Nanobody substitutions at the surface of BenM

A phenylalanine near the start of the target's chain sat at the heart of this site, ringed by the nanobody's framework and CDR side chains. The target was BenM, an HTH-type transcriptional regulator from Pseudomonadota, and the sequence used may represent just one domain. All structures and binding outcomes here came from computation, with no experimental backing.

Target: MQSNFLELVKVFVEIVDAGSLTRAAENLRMHRPAVTRALQQLEHSNGVRLLQRTTRQIYLTPEGKDFYHRSKP

Starting nanobody: QVQLQESGGGLVQAGGSLRLSCAASEHNSSISFLGWFRQAPGKEREFVAAILRGGSFTYYADSVKGRFTISRDNAKRTQYLQMSSLKPEDTAVYYCAAIELVRRSSPLEFIIYWGQGTQVTVSS

The two are predicted to dock like this:
């Protein structure tokens, strides 16, 4: 249980870096639904959206941008 | 290296409250999250709570949601864990943590800097 938070952060950062949930899933060797659930779990914990999607693109919300920049070395 | 010092542990009755404090010896811009973990006798160290360095985002283990609150005083380089509605199963050594995200390869890696721990004992 102790590593669940860190795994959620890892997934979020990879989604942003890869530019897609599908590619993040491939890079992390995860099922795509598990990637989606991890993102949702992180968002639900604070009642915010970190990502927004349009047709074929994802982009950071203001909250997601803040989280990403502070969680990236 | 960042050095962490916990305080505020002790003995408390079930239903009671304690506030743990953790002071950092220096500002380290590579630290992304501050947090608390705990270790009960015979169990592995488990995550309790984390806060984004900057104070805007928090995350809690399910077992403590609604009872514990993590916060930070940026000016004092000190983080706090307010524990309420304490239960005997919360008995553990509590460790302050600073978490550095290291991107050397995909996926992300973490380095965790630990305090020395403070004992919390909740009696029934």
């Amino acid at each position: 249980m102790q590593s669940n938070f860190l795994e959620l952060v890892k997934v979020f950062v990879e989604i942003v870096d890869a530019g897609s949930l599908t590619r993040a899933a491939e890079n992390l060797r995860m099922h795509r639904p598990a990637v989606t659930r991890a993102l949702q779990q992180l968002e639900h914990s604070n009642g915010v959206r970190l990502l927004q999607r349009t047709t074929r693109q994802i982009y950071l919300t203001p909250e997601g941008k803040d989280f990403y920049h502070r969680s990236k070395p | 290296q960042v050095q962490l010092q916990e305080s505020g542990g002790g003995l408390v009755q079930a239903g009671g409250s304690l506030r743990l404090s953790c002071a950092a010896s220096e500002h380290n811009s590579s630290i992304s999250f501050l947090g608390w973990f705990r270790q009960a006798p015979g169990k592995e160290r488990e995550f309790v709570a984390a806060i984004l360095r900057g104070g805007s985002f928090t995350y809690y283990a399910d077992s403590v949601k609604g009872r514990f609150t993590i916060s930070r005083d940026n000016a004092k380089r000190t983080q706090y864990l307010q524990m309420s509605s304490l239960k005997p199963e919360d008995t553990a050594v509590y460790y302050c943590a600073a978490i550095e995200l290291v991107r050397r390869s995909s996926p992300l890696e973490f380095i965790i800097y630990w305090g020395q721990g403070t004992q919390v004992t909740v009696s029934s």

Residues are numbered sequentially along each chain, without an antibody numbering scheme. That central phenylalanine was target F5, contacted by binder F33, F47, A50 and Y59. Each candidate was made from, and compared with, the best design so far, called the parent sequence. Substitutions always refer to the binder.

Candidate 1. F33L/F57I replaced two aromatic rings: F33 in CDR1 had rested against target F5, V9 and F67, and F57 in CDR2 against target L42, N46 and F67. The variant was predicted to be far less able to bind. No reliable bound arrangement emerged. Smaller aliphatic side chains may have covered this hydrophobic surface poorly, though either substitution could have been responsible.

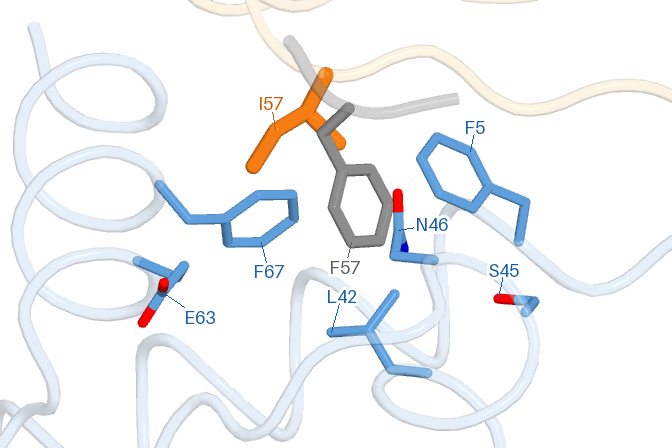
F57I near target F5, L42, N46 and F67, with the old side chain gray, the new one orange and target residues blue. These views use one predicted model apiece and draw its polar contacts as dashes; the text counts only contacts that most of the models share.

Candidate 2. F57V/I112V shortened the same CDR2 residue, along with I112 in CDR3, which had only grazed target L6. For predicted binding, the pair was severely detrimental. Again the complex could not be modelled with confidence. Position 57 had more contact to lose, making it the likelier cause.

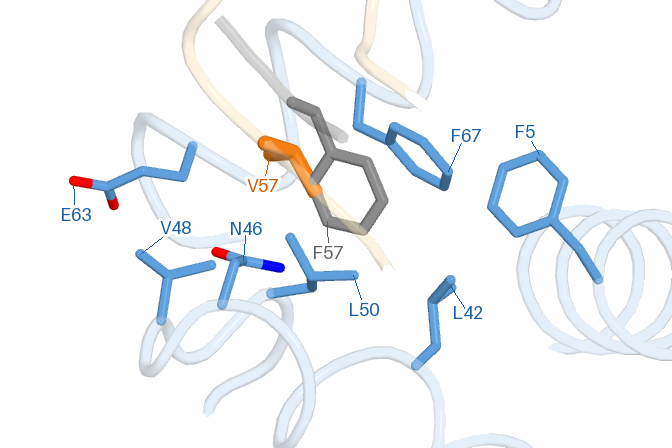
F57V with target L42, N46, V48 and F67.

Candidate 3. S32V altered a CDR1 serine that had touched target S71 and hydrogen-bonded to the backbone of target R70. It was expected to lower affinity. Valine still touched S71, and binder F110 gained contact with target V9, but the hydrogen bond was gone. Valine has no hydroxyl, and the exposed backbone here probably favored a polar partner.

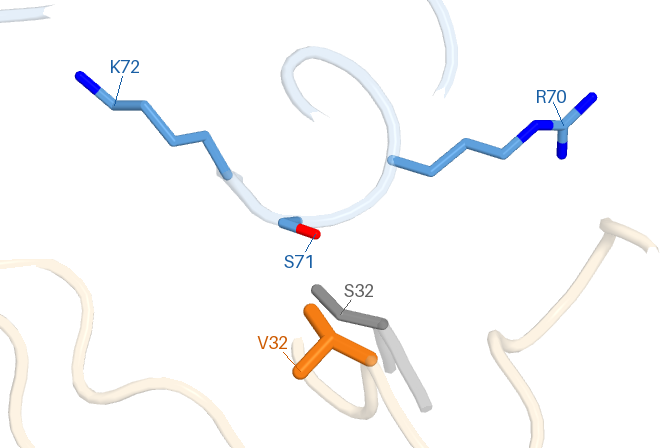
S32V beside target R70, S71 and K72.

Candidate 4. Y59T/R103Y changed Y59 in CDR2, which had lain against target F5, L8 and S45 and hydrogen-bonded to Q41, and R103 in CDR3, which had formed a salt bridge with target D17. Affinity was predicted to fall steeply. No dependable pose remained. Threonine lacks tyrosine's reach and tyrosine lacks arginine's charge, so both losses could have mattered.

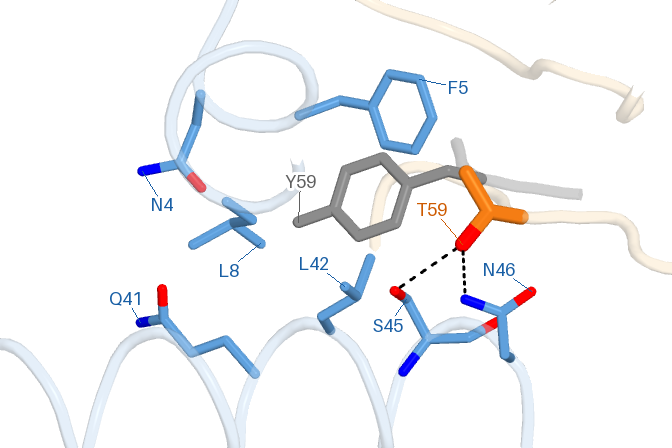
Y59T with target F5, L8, Q41 and S45.

Candidate 5. F57L/F110L removed the ring that met target L42, N46 and F67, and a CDR3 ring that met target L6 and K10. The computed verdict was major impairment. L110 kept both partners, whereas L57 reached only F67. New contacts elsewhere, including binder F37 with target L6, did not compensate. The pattern suggested that position 57 needed more than hydrophobicity, although it was not changed alone.

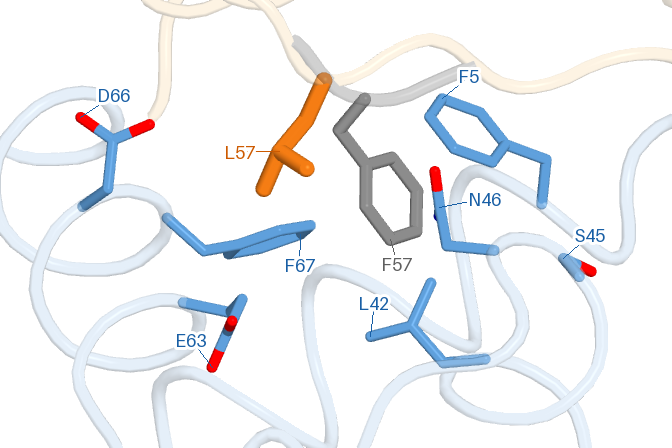
F57L with target L42, N46 and F67.

Candidate 6. E109D shortened a CDR3 glutamate that had no persistent contact with the target. According to the prediction, the binder held the target about as well as before. Aspartate made no lasting contact either, and keeping the charge at an unengaged position presumably disturbed little. The parent sequence was retained.

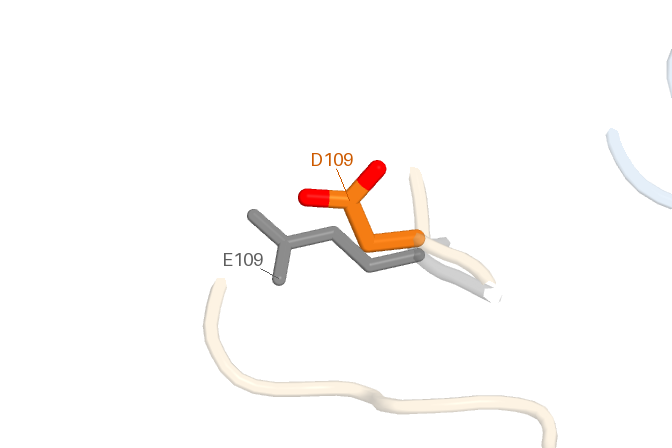
E109D, with no target residue close enough to draw.

Candidate 7. N28D/L108W changed N28 in CDR1, which had no stable target contact, and L108 in CDR3, which had touched target K10 and V13. This variant was predicted to be better able to bind, and it became the parent sequence. D28 stayed unengaged, while W108 lay against target V13 and K72 and hydrogen-bonded to D17. Binder R53 also gained contact with target R70 and hydrogen bonds to the H69 and R70 backbone. An indole offers both a broad face and an NH donor, a plausible fit for this mixed surface, but neither substitution was tested separately.

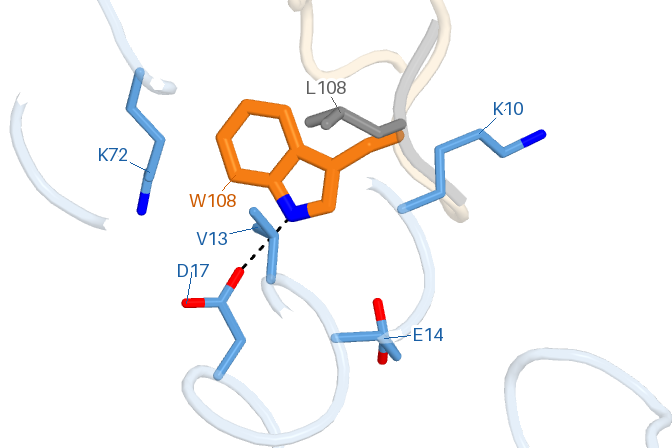
L108W with target K10, V13, D17 and K72.

Candidate 8. S30I/F110Y altered S30 in CDR1, which had brushed target P73, and F110, which in the new parent met target L6, V9 and K10. As far as modelled binding went, the pair was detrimental. I30 settled against P73, but Y110 lost V9, and binder R53 lost its bonds to the backbone of target H69 and K72. The added hydroxyl may have suited this largely nonpolar patch poorly, though S30I could also have shifted the loops.

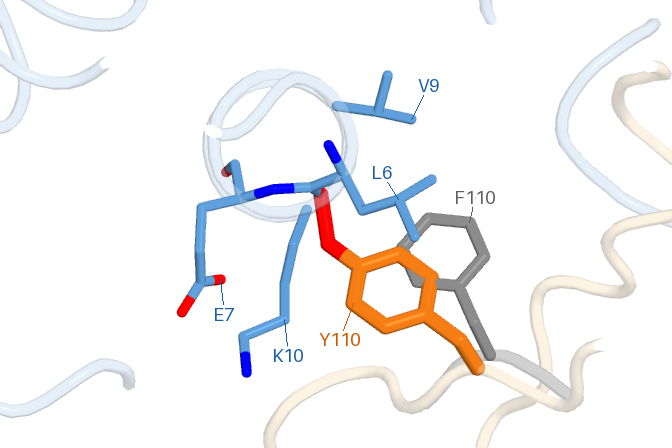
F110Y with target L6, V9 and K10.

Candidate 9. R53W replaced a CDR2 arginine that had leaned on target R70 and hydrogen-bonded to the backbone of H69, R70 and K72. It was expected to weaken binding. W53 bonded to R70 only through its own backbone, as did neighboring G54. Binder S56 lost its bond to target D66, and binder R103 lost its salt bridge to target E14 and approached the like-charged K72. Arginine's several donors probably suited the carbonyls at this helix end in a way tryptophan could not match.

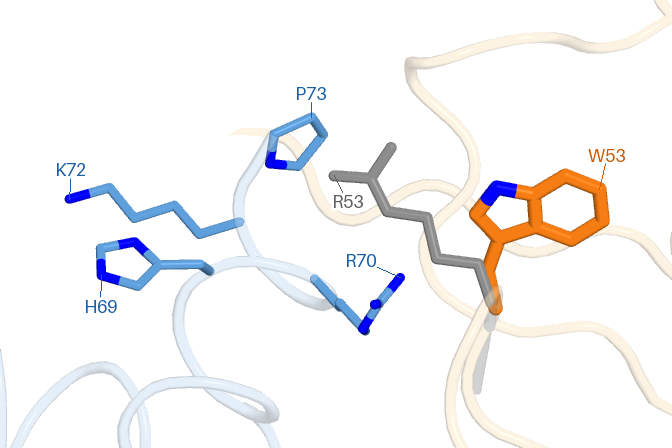
R53W beside target H69, R70 and K72.

Candidate 10. L101R put a charge in place of a CDR3 leucine that had rested on target V13 and S71. Predicted affinity dropped sharply. R101 touched S71, K72 and P73 but left V13, while binder R53 lost its bonds to target H69 and K72, and binder R103 its salt bridge to E14. A long cation beside a target lysine was probably a poor exchange for a compact hydrophobic contact.

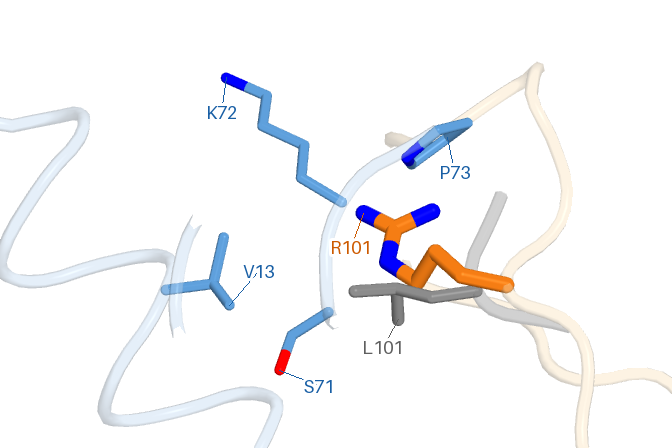
L101R with target V13, S71, K72 and P73.

Candidate 11. R53Q/I99V changed the arginine that bonded to the target backbone at H69, R70 and K72, and trimmed I99 in CDR3, which had touched target L6. The predicted result was impaired binding. V99 still met L6, but Q53 merely skimmed R70, and binder L101 lost target V13 and S71. Glutamine's shorter reach and missing charge offered a likely explanation, without clearing I99V.

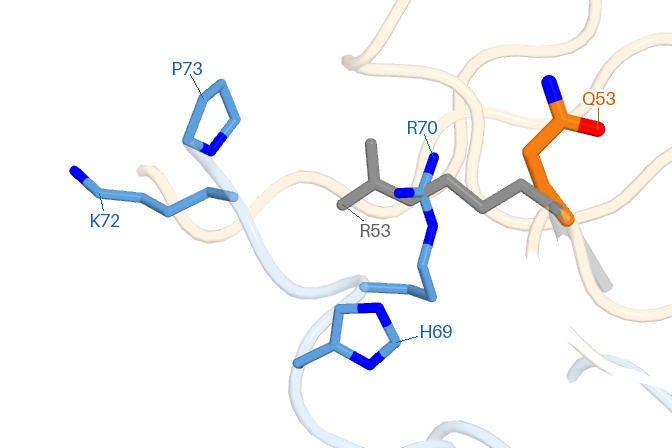
R53Q beside target H69, R70 and K72.

Candidate 12. S106N enlarged a CDR3 serine that had made only glancing contact with target E14. In the model, the binder was no better or worse at holding the target. N106 remained just as marginal, and binder P107 lost contact with target L28 at no evident cost. This edge of the interface seemed to tolerate either small polar residue, and the parent sequence stayed.

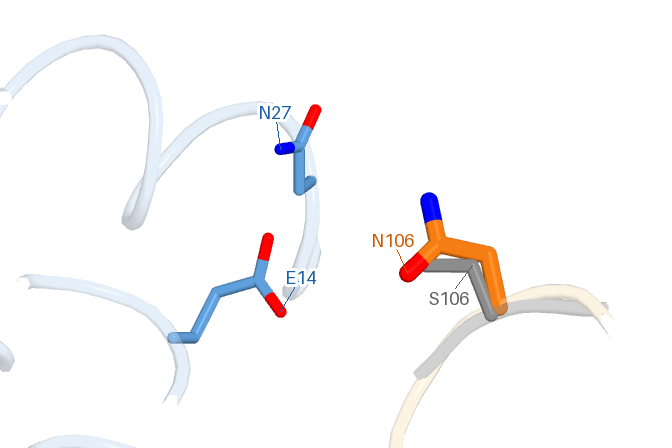
S106N near target E14 and N27.

Candidate 13. R53W/F57Y again replaced the backbone-binding arginine and added a hydroxyl to F57, which in this parent touched target N46 and F67. The variant was predicted to be less able to bind. Y57 contacted L42, N46 and F67 and hydrogen-bonded to S45 and the L42 backbone, but W53 hardly reached R70, and the salt bridge from binder R103 to target E14 disappeared. Because R53W had been unfavorable alone, the value of tyrosine at 57 remained open.

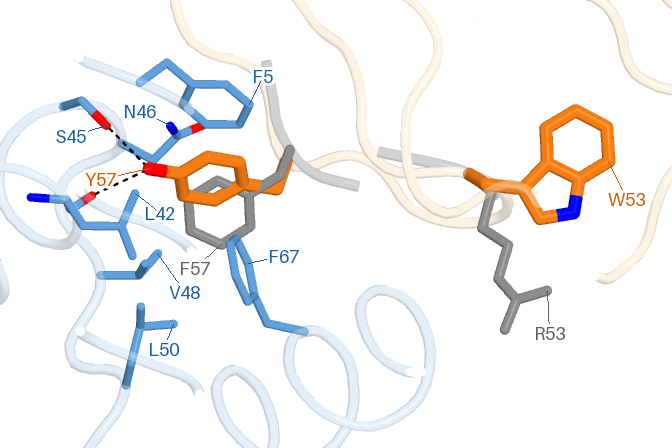
F57Y and R53W, with target L42, S45, N46 and F67 among the residues drawn.

Candidate 14. R103L removed the charge that, in this parent, paired with both E14 and D17 on the target. For computed binding, the substitution was harmful. L103 found no regular partner, and binder R53 and S56 lost hydrogen bonds, although Y59 gained one to target N4. Leucine had little to offer two carboxylates, and the salt bridges may also have steadied the wider interface.

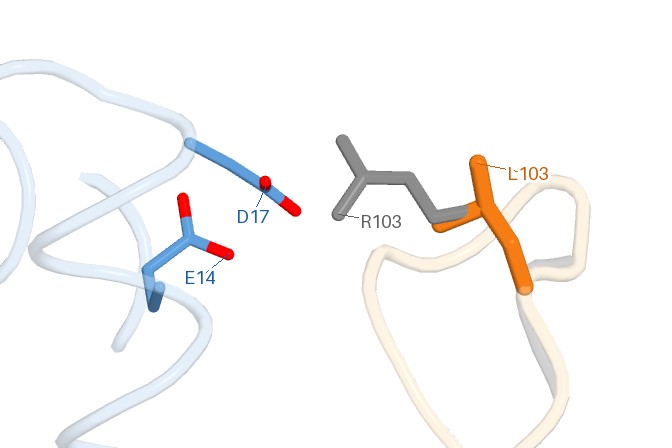
R103L with target E14 and D17.

Candidate 15. S32E/I112M changed S32, now touching target S71 and bonding to its backbone, and I112, now touching target M1. The pair was expected to reduce affinity greatly. E32 lay against H69 without the hydrogen bond, M112 only brushed L6, and binder R103 came near the like-charged target R70. Glutamate, like valine, cannot supply serine's hydroxyl, and its length may have displaced the binder. The share due to I112M was unresolved.

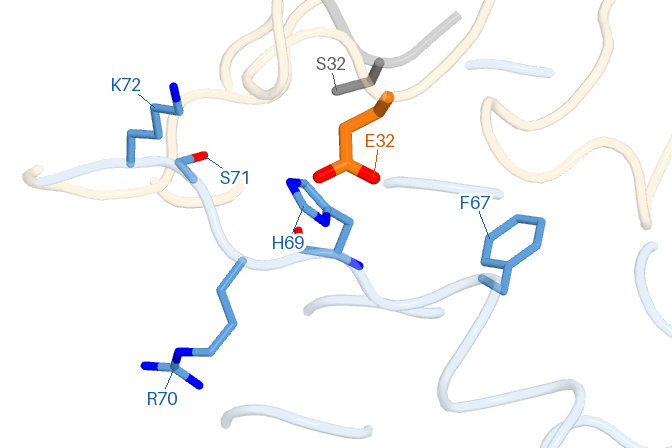
S32E with target H69, R70 and S71.

Candidate 16. F57V, this time alone, removed the ring lying against target N46 and F67. The prediction was a large decrease in affinity. No trustworthy complex was obtained. This isolated position 57 and supported the inference from candidates 1, 2 and 5 that aliphatic side chains could not fill the space between these target helices as a ring did.

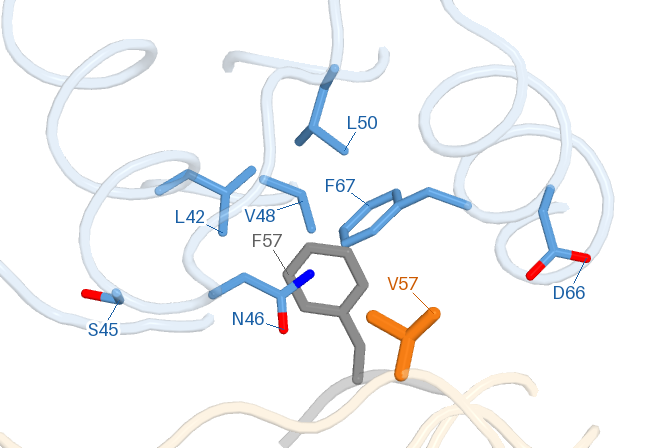
F57V with target L42, N46, L50 and F67.

Candidate 17. P107R replaced a CDR3 proline that had touched target L28 in this parent. The computed verdict was improvement, and the variant became the parent sequence. R107 made no sustained target contact, but neighboring W108 gained target K10. Removing proline's backbone constraint may have let the tryptophan settle better; no direct interaction of the arginine explained the gain.

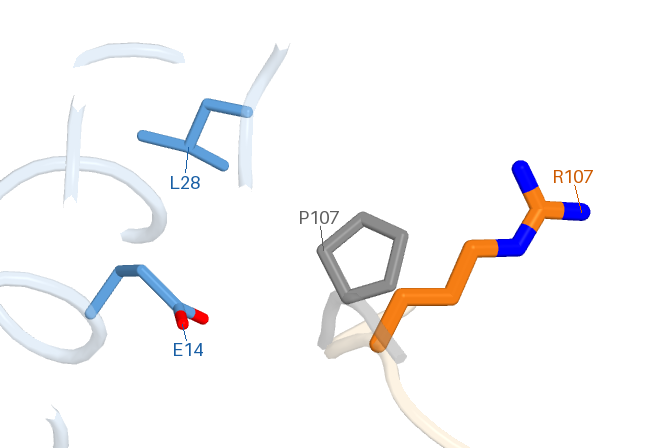
P107R near target E14 and L28.

Candidate 18. I99L moved the branch point of the CDR3 side chain that rested on target L6. According to the prediction, it made the binder better at holding the target, and it was kept. Yet L99 only grazed L6, and binder L101 lost target V13. The contacts did not account for this result.

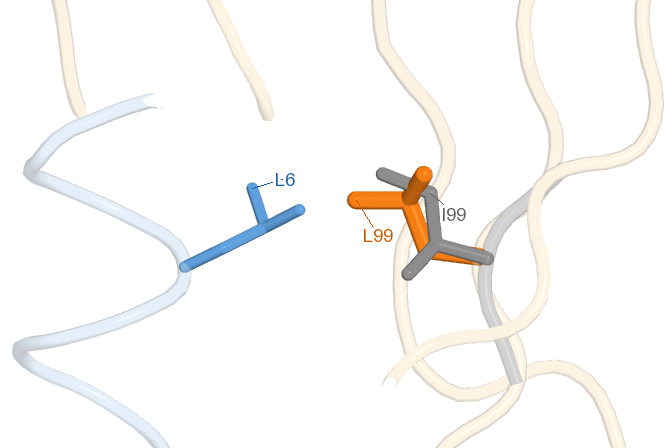
I99L beside target L6.

Candidate 18 was the best design overall. It carried N28D/I99L/P107R/L108W and was predicted to bind far better than the starting nanobody, with a confidently modelled interface.

Final nanobody: QVQLQESGGGLVQAGGSLRLSCAASEHDSSISFLGWFRQAPGKEREFVAAILRGGSFTYYADSVKGRFTISRDNAKRTQYLQMSSLKPEDTAVYYCAALELVRRSSRWEFIIYWGQGTQVTVSS

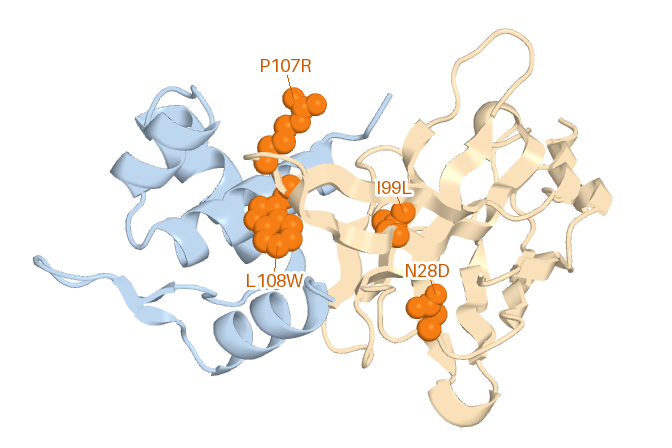
The final complex, with the target pale blue, the binder pale orange and side chains that differ from the start shown as orange spheres.

The predictions favored an aromatic core over target F5, L42 and F67, supplied by binder F33, F47, F57 and Y59. The evidence was clearest for keeping a ring at 57, while F33 and Y59 were changed only in pairs. Nearby, the best designs kept nonpolar side chains: F110 over target L6, V9 and K10, and L101 against target S71.

Around that core, the predictions favored well-matched polar partners: a small hydroxyl at binder 32 and arginine at 53 for the exposed backbone from target H69 to K72, and arginine at 103 for the acidic E14 and D17 patch. Tryptophan at 108, introduced together with N28D, spanned target K10, V13, D17 and K72. Arginine at 107 and leucine at 99 were also preferred, for less clear reasons, while 106 and 109 tolerated conservative substitutions. The changes to avoid, on these predictions, were an aliphatic residue at 57, a positive charge at 101, and loss of the hydrogen-bonding or charged groups at 32, 53 and 103.